Mutations in a helical minibinder against bacilliredoxin BrxB

The surface of bacilliredoxin BrxB covered by this binder ran from a hydrophobic N-terminal helix, across a cysteine-bearing loop, to a proline-rich loop and nearby charged residues. The binder had 63 residues and met it with two helices. All structures and outcomes here were computed from models of the interface, not measured.

Target sequence: MNMDFNLFMNDIVRQARQEITAAGYTELKTAEEVDEALTKKGTTLVMVNSVCGCAGGIARPAAYHSVHYDKRPDQLVTVFAGQDKEATARARDYFEGYPPSSPSFAILKDGKIMKMVERHEIEGHEPMAVVAKLQEAFEEYCEEV

Starting binder, the first baseline: DRILRAFINLLREFRRFYRIFLFYYRRASSDRDRREIVRSFEKMADNFAEEFEELAEQYRYHQ

Here is the predicted structure of the unmutated complex.
């Protein structure tokens, strides 16, 4: 029985982190970690995590299911908007030309932004529709693994 | 449209957390417990504030 509001709120954040890391994404919590990850050669999928309902109901399920595909990103990473503010702000510097969006997905190739799937493309859609958008981008930018 | 729905949904989510906050705040057994509850709610409220600002910026960008 949860008798503590602090435990309730901490569990929401903990579960959101656990869901995305269990899906194979590496959490980036500092600007240095973001720079190291997002400048690598190859393709990188960045999931911008959030405590909001559409992150949990749509974005994280889509993140989990999208990577079971022959053409997929070389790296899977995540930043947590509102929780890991330094890392999130730094990742957004790489998303040139796009407004901040959470939840969201960014596909980078060789350190350059190629595509964003923004909150308005996630919220109100079925998770598998978001998976289809991601896999379409993987077809365009990723090598077969 | 989708951005307006996003504002409404986010407001409803914030209302849900506020109601949960009130439930614990009213039942807290000490001033120390009440202060901890307020601090935790403030952190979550800051998250919501950032998301509202993001939606506003997206609205201006995608008009």
């Amino acid at each position: 029985m949860n008798m503590d509001f602090n435990l309730f709120m901490n569990d929401i954040v903990r579960q959101a982190r656990q869901e995305i890391t269990a899906a194979g994404y590496t959490e980036l919590k500092t600007a240095e970690e973001v720079d190291e990850a997002l400048t690598k050669k190859g393709t990188t999928l960045v999931m911008v995590n959030s405590v909001c309902g559409c992150a949990g109901g749509i974005a994280r399920p889509a993140a989990y299911h999208s990577v079971h595909y022959d053409k997929r990103p070389d790296q899977l990473v995540t930043v947590f908007a509102g929780q890991d503010k330094e890392a999130t702000a730094r990742a957004r510097d790489y998303f040139e030309g796009y407004p901040p969006s959470s939840p969201s997905f960014a596909i980078l190739k060789d350190g350059k932004i190629m595509k964003m799937v923004e909150r308005h493309e996630i919220e109100g859609h079925e998770p598998m529709a978001v998976v289809a958008k991601l896999q379409e981008a993987f077809e365009e930018y990723c090598e077969e693994v | 449209d989708r951005i307006l729905r996003a504002f409404i949904n986010l407001l409803r989510e914030f209302r849900r957390f506020y109601r949960i906050f009130l439930f614990y705040y009213r039942r807290a057994s000490s001033d120390r417990d009440r202060r901890e509850i307020v601090r935790s709610f403030e952190k979550m409220a800051d998250n919501f504030a950032e998301e509202f600002e993001e939606l506003a910026e997206q609205y201006r960008y995608h008009q």

Design 1 carried p.Phe41Val in helix 2, where the ring had rested against target Phe5. It was predicted to be strongly deleterious. Valine still reached Phe5, but binder Phe21 lost that contact and binder Asn47 left target Gly82, suggesting that the ring supported the surrounding packing.

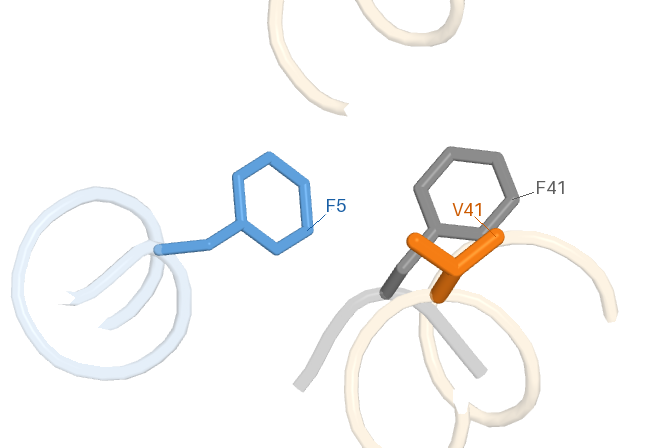
Mutation p.Phe41Val beside target Phe5, with the old side chain gray, the new one orange and target residues blue. Dashes in these pictures mark polar contacts in a single prediction; only those that persist from model to model count as bonds in the text.

Design 2 introduced p.Glu57Ile in helix 2, against target Pro100. Predicted to be beneficial, it became the baseline. Isoleucine kept that contact, and binder Asn47 gained target Val51. A nonpolar side chain probably suited the proline ring better than a carboxylate did.

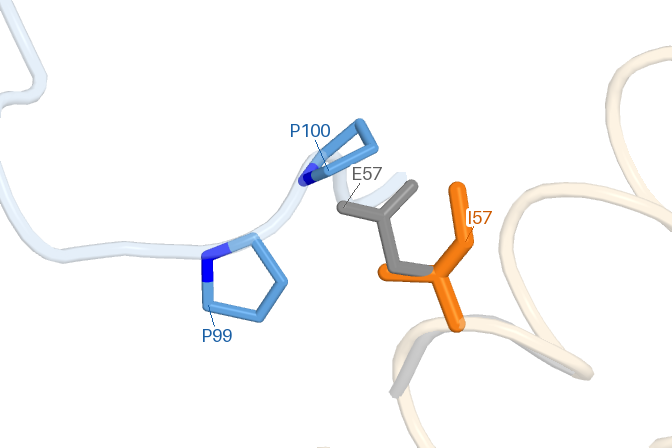
Mutation p.Glu57Ile with target Pro99 and Pro100.

Design 3 combined p.Arg2Pro, p.Ser40Thr and p.Tyr61Arg. Arg2 had touched target His125, Ser40 target Phe5 and Asn6, and Tyr61 target Pro99 and Gly97. The set was predicted to be neutral and was not kept. Thr40 added target Met9, but the His125 contact disappeared, as did hydrogen bonds to the Gly97 backbone and from binder His62 to target Glu118. Gains and losses may have cancelled.

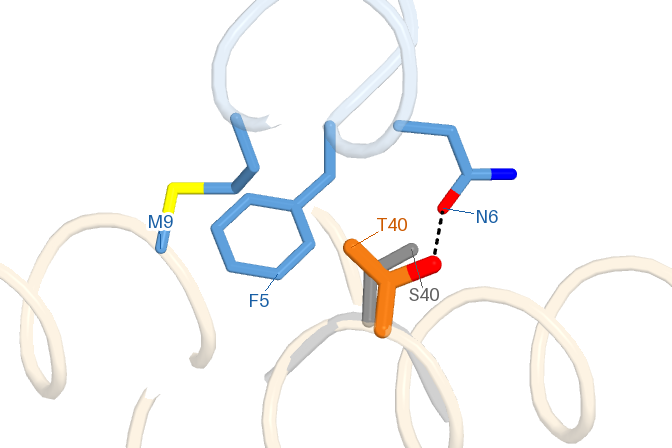
Mutation p.Ser40Thr with target Phe5, Asn6 and Met9.

Design 4 joined p.Phe17Lys and p.Ile20Thr in helix 1 with p.Leu55Phe in helix 2. Phe17 had covered target Phe8, Met9 and Ile12, Ile20 had met target Phe5 and Phe8, and Leu55 had grazed target Arg119. The prediction was strongly deleterious. Although Phe55 settled against Arg119, Lys17 kept only Met9 and Thr20 only Phe5. Polar side chains likely matched this hydrophobic patch poorly.

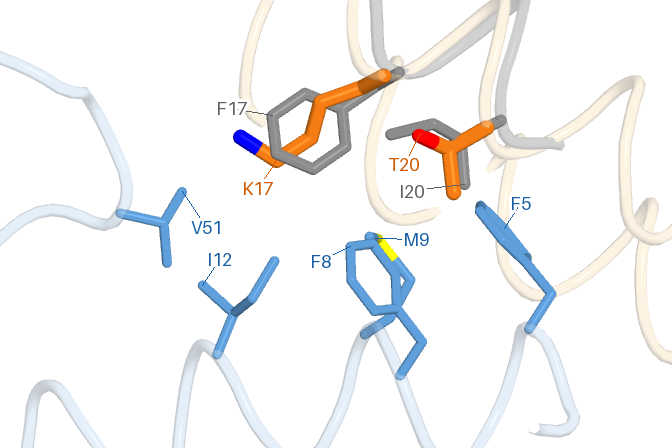
Mutations p.Phe17Lys and p.Ile20Thr with target Phe5, Phe8, Met9 and Ile12.

In design 5, p.Met44Phe replaced a helix 2 residue lying against target Met9 and Val51. It was predicted to be deleterious. Phenylalanine had the same partners, so the contacts did not explain the result.

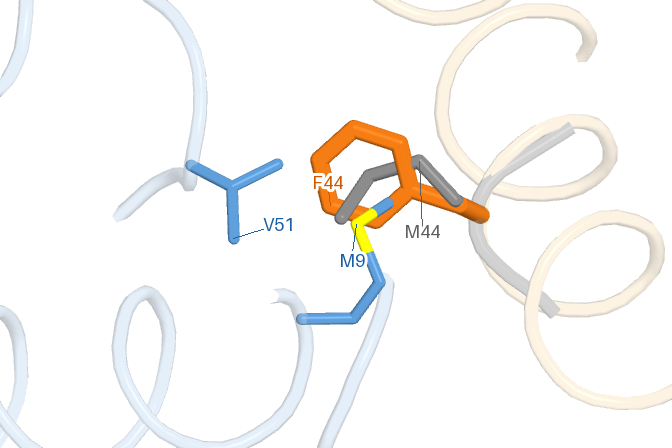
Mutation p.Met44Phe with target Met9 and Val51.

Design 6 made p.Gln58Ala in helix 2, where glutamine had touched target Pro99 and Ser101 and hydrogen-bonded to the Pro100 backbone. The predicted effect was neutral, and the baseline stayed. Alanine only brushed Pro99, while binder Arg2 gained a bond to the backbone of target Glu123. The glutamine's contacts were apparently dispensable or compensated.

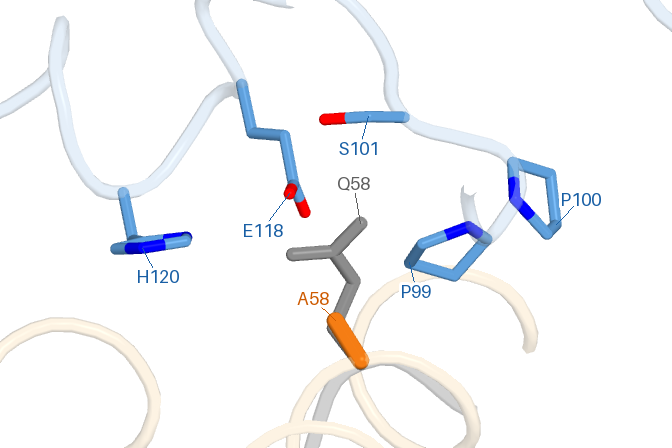
Mutation p.Gln58Ala with target Pro99, Pro100 and Ser101.

Design 7 carried p.Tyr24Ile in helix 1, where the ring had lain over target Asp4 and Phe5. This was predicted to be deleterious. Isoleucine kept both and touched target Met3, but binder Ile37 lost Phe5 and binder Asn47 lost target Val51. A branched side chain may have supported neighbouring packing less well than a flat ring.

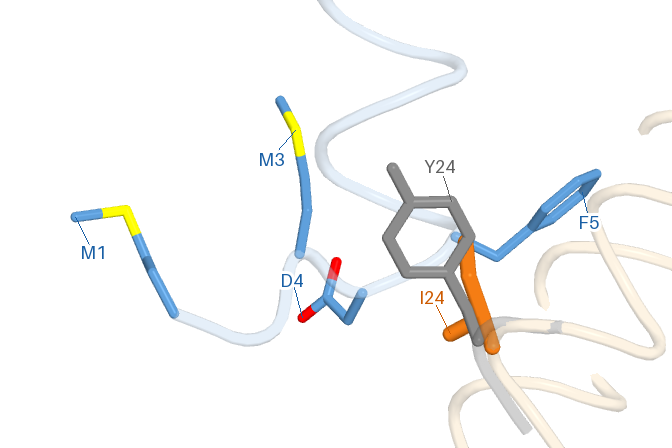
Mutation p.Tyr24Ile with target Met3, Asp4 and Phe5.

Design 8 combined p.Ala6Asn in helix 1 with p.Ser40Thr and p.Glu50Asp in helix 2. Ala6 had scarcely reached target Arg119 and Glu123, Ser40 had met target Phe5 and Asn6, and Glu50 had formed a salt bridge with target Lys85. Together they were predicted to be beneficial, and all entered the baseline. Binder Asn6 leaned on Arg119 and hydrogen-bonded to Glu123, Thr40 added target Met9, and Asp50 kept the bridge, although binder Asn47 lost target Val51. The added contacts plausibly helped, but no single mutation could be credited.

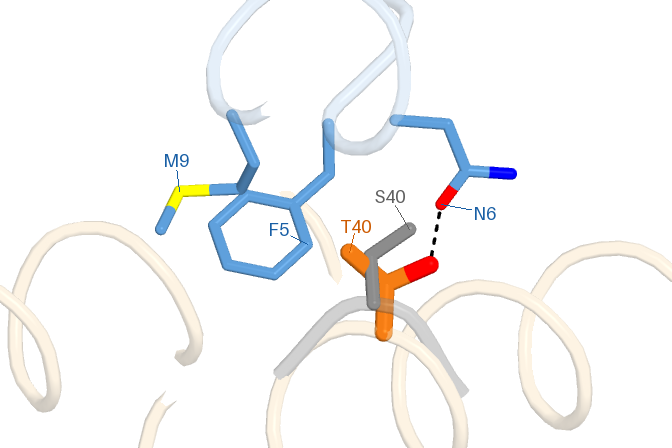
Mutation p.Ser40Thr beside target Phe5, Asn6 and Met9.

In design 9, p.Phe17Tyr added a hydroxyl to the ring covering target Phe8, Met9 and Ile12. The mutation was predicted to be beneficial and was carried forward. Tyrosine kept those partners, while binder Ile37 gained target Asn2 and binder Tyr24 lost target Met3. Binder Glu13 also no longer sat close to target Glu123, so reduced charge repulsion may have contributed.

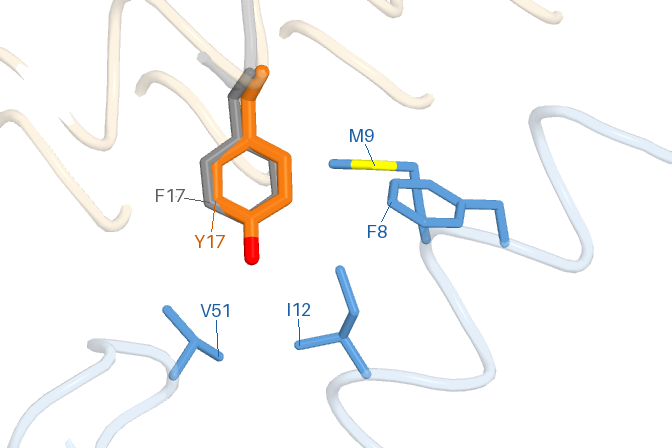
Mutation p.Phe17Tyr with target Phe8, Met9 and Ile12.

Design 10 repeated p.Met44Phe on this baseline, where methionine touched only target Met9. Here it was predicted to be neutral, and methionine stayed. The ring added target Ile12 and Val51, while binder Arg2 bonded to the target Glu123 backbone and binder Ile37 lost target Asn2. Tolerance for a ring here seemed to depend on the surrounding sequence.

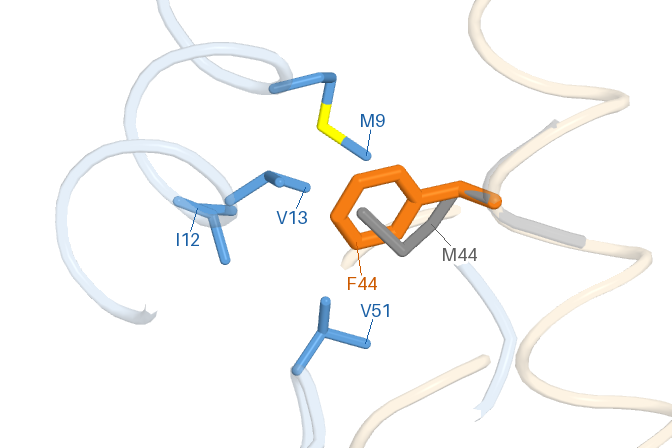
Mutation p.Met44Phe with target Met9, Ile12 and Val51.

Design 11 shortened helix 2 side chains through p.Ile37Val, p.Met44Val and p.Gln58Asn. The originals had met target Asn2 and Phe5, Met9, and Pro99 through Ser101, respectively. The combination was predicted to be strongly deleterious. Val37 lost Phe5 and Asn58 lost Ser101, and hydrogen bonds vanished from binder Asn6 to target Glu123 and from binder Thr40 to target Asn6. The combined loss of reach probably loosened the interface.

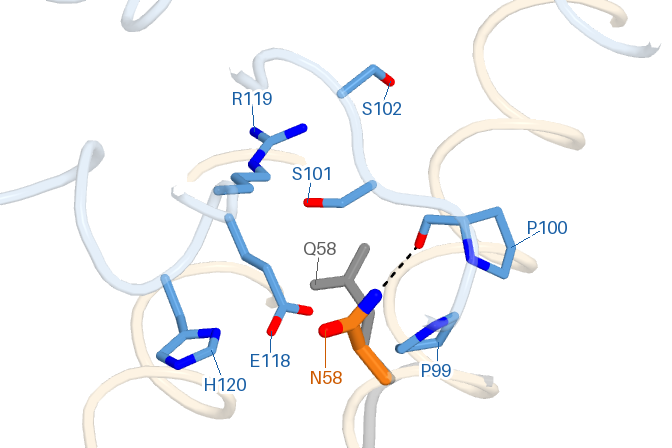
Mutation p.Gln58Asn with target Pro99, Pro100 and Ser101.

Design 12 placed p.Asn47Met in helix 2, against target Gly82. The prediction was deleterious. Methionine kept Gly82 and added target Val51, so the contacts offered no clear cause.

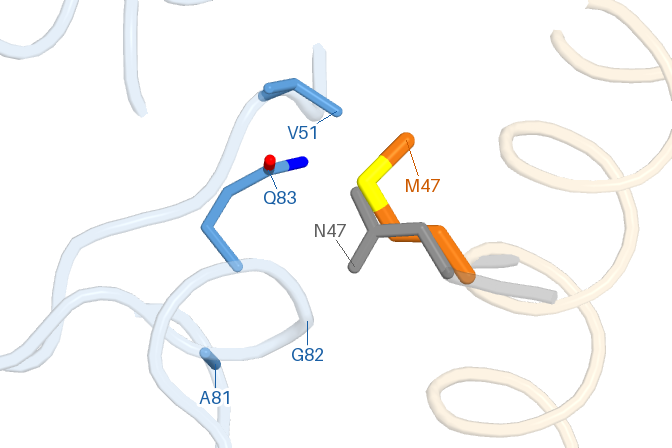
Mutation p.Asn47Met with target Val51 and Gly82.

In design 13, p.Tyr24Phe removed the hydroxyl from the ring over target Asp4 and Phe5. It was predicted to be neutral, leaving the baseline unchanged. Phenylalanine held both contacts. Taken with the isoleucine result, this suggested that the ring mattered more than its hydroxyl.

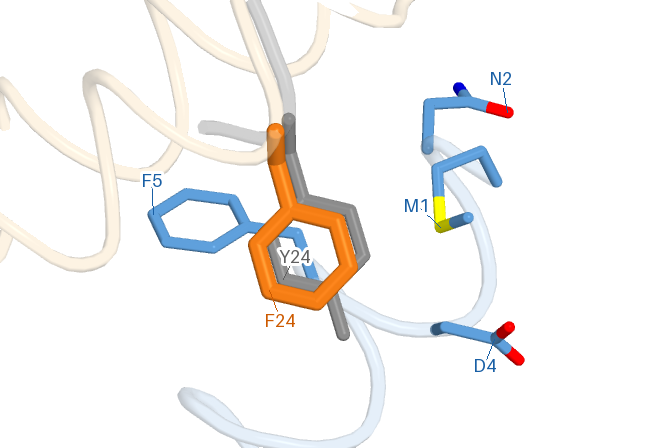
Mutation p.Tyr24Phe with target Asp4 and Phe5.

Design 14 introduced p.Phe21Val in helix 1, at another contact with target Phe5. A strongly deleterious effect was predicted. Valine still touched Phe5, but binder Phe41 no longer did. This mirrored design 1 and implied that the two binder rings positioned each other.

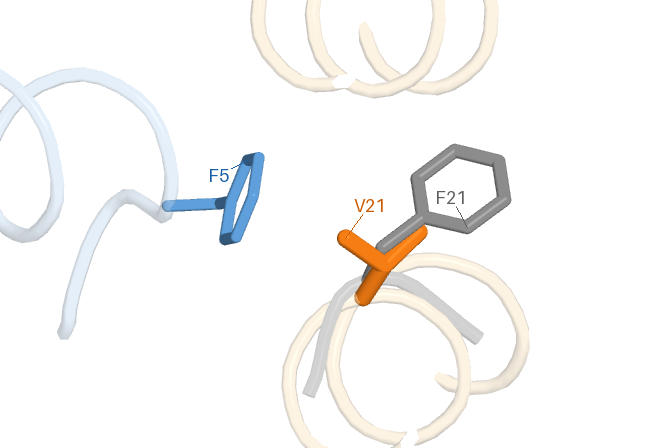
Mutation p.Phe21Val with target Phe5.

Design 15 carried p.Glu13Ile in helix 1, where glutamate had lain against target Cys52 and hydrogen-bonded to the Gly53 backbone. It was predicted to be strongly deleterious. Isoleucine hardly reached either, binder Asn6 lost its bond to target Glu123, and binder Ile37 left target Asn2. A side chain unable to hydrogen-bond probably could not anchor this loop.

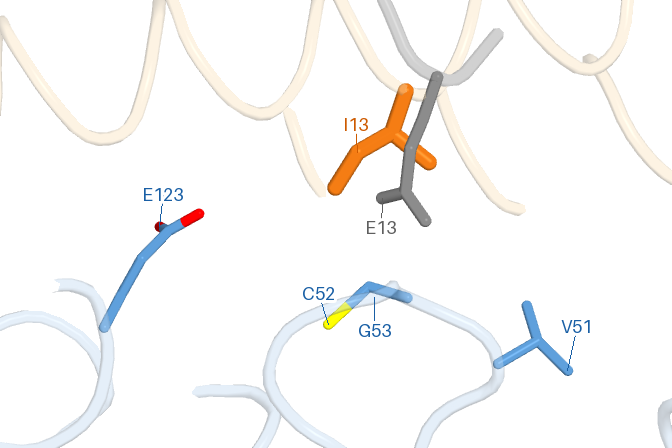
Mutation p.Glu13Ile with target Cys52, Gly53 and Glu123.

Design 16 combined p.Glu13Lys, p.Ile57Thr and p.Gln58Ser. Glu13 had engaged target Cys52 and Gly53, Ile57 target Pro100, and Gln58 target Pro99 through Ser101. These were jointly predicted to be strongly deleterious. Lys13 kept a Gly53 bond but left Cys52, which binder Phe48 and Glu51 now touched. Thr57 and Ser58 only skimmed the proline loop, and binder Asn6 lost its bond to target Glu123. Weaker contact at several sites likely added up.

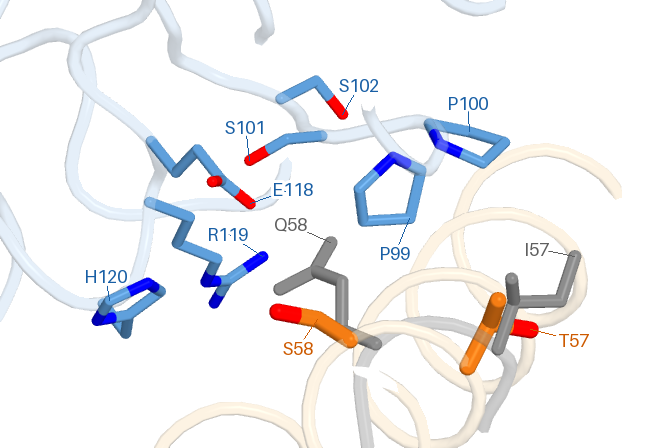
Mutations p.Gln58Ser and p.Ile57Thr with target Pro99, Pro100, Glu118 and His120.

Design 17 brought together p.Ile37Leu, p.Asn47Ala and p.Gln58Leu, at contacts with target Asn2 and Phe5, Gly82, and the proline loop, respectively. The predicted effect was deleterious. Leu37 and Ala47 kept their partners. Leu58 met target Pro99 and Glu118 without bonding to Pro100, and binder His62 lost its bond to target His120. Because alanine at position 58 had been tolerated, the missing Pro100 bond alone seemed an unlikely cause.

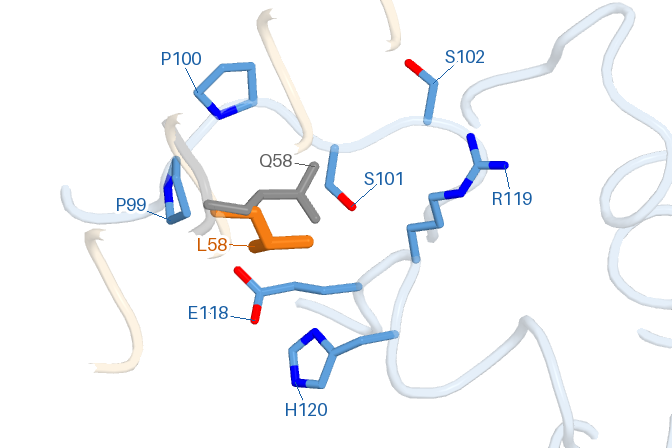
Mutation p.Gln58Leu with target Pro99, Pro100 and Glu118.

Design 18 comprised p.Asn6Gln, p.Glu54Gln and p.Ile57Val. Binder Asn6 had engaged target Arg119 and Glu123, and Ile57 target Pro100. Glu54, in helix 2, had formed a salt bridge with target Arg92 and contacted Pro100 through Ser102. The set was predicted to be strongly deleterious. Gln6 shifted to target His120, Val57 only grazed the prolines, and Gln54 hydrogen-bonded to Arg92 and Ser102 without the charge pairing. Binder His62 also lost its bonds. Any of these changes could have contributed.

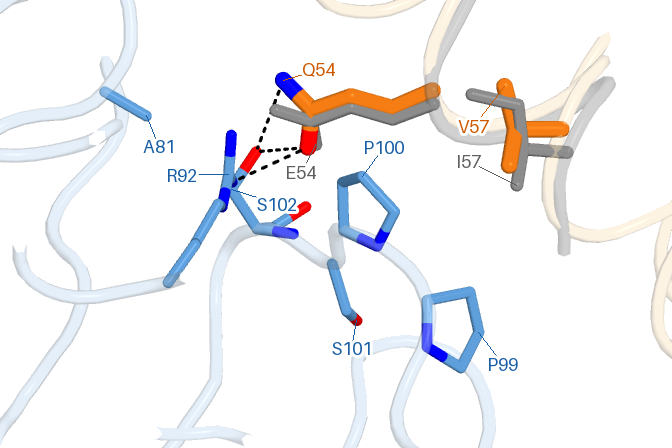
Mutations p.Glu54Gln and p.Ile57Val with target Arg92, Pro100 and Ser102.

Design 19 combined p.Asn6Arg, p.Tyr17His and p.Glu36Ile. Binder Asn6 had met target Arg119 and Glu123, Tyr17 had covered target Phe8, Met9 and Ile12, and Glu36 had brushed target Asn6. The prediction was strongly deleterious. Ile36 settled against target Asn6, but Arg6 moved to target His120, His17 retained only Met9, and binder Asn9 lost its bond to Glu123. Lost hydrophobic cover and hydrogen bonding probably outweighed the gains.

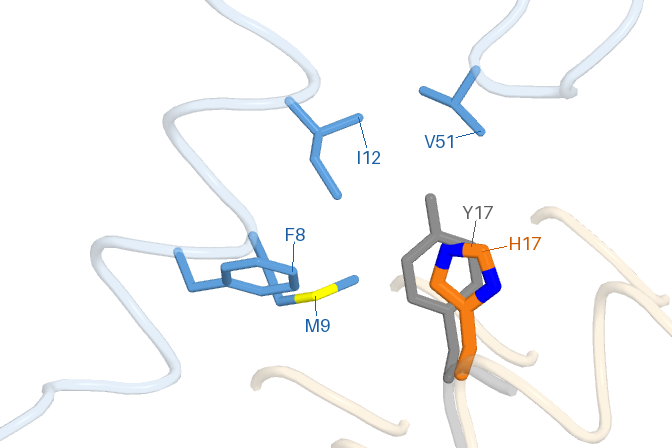
Mutation p.Tyr17His with target Phe8, Met9 and Ile12.

The best overall was design 9, carrying p.Ala6Asn, p.Phe17Tyr, p.Ser40Thr, p.Glu50Asp and p.Glu57Ile. Relative to the start, these were together predicted to be strongly beneficial, and the interface was modelled with confidence.

Final binder: DRILRNFINLLREFRRYYRIFLFYYRRASSDRDRREIVRTFEKMADNFADEFEELAIQYRYHQ

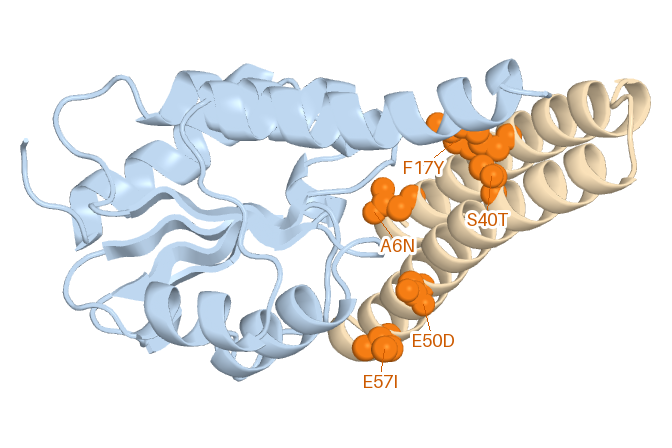
The final complex, with the target pale blue, the binder pale orange and side chains that differ from the start as orange spheres.

The predictions favored large aromatic side chains against the target's N-terminal helix: binder Phe21, Phe41 and either tyrosine or phenylalanine at position 24 around target Phe5, and binder Tyr17 over target Phe8, Met9 and Ile12. Elsewhere they favored binder Glu13 at target Cys52 and Gly53, and binder Ile57 on target Pro100. Support for binder Asn6 at target Glu123, Thr40 at target Met9, and the acidic Asp50 and Glu54 at target Lys85 and Arg92 came only from combined mutations. The predictions argued against replacing the rings with branched side chains, making binder positions 13 or 47 hydrophobic and, less certainly, putting lysine or histidine at position 17. Extra contacts from binder positions 44 and 47 brought no predicted benefit.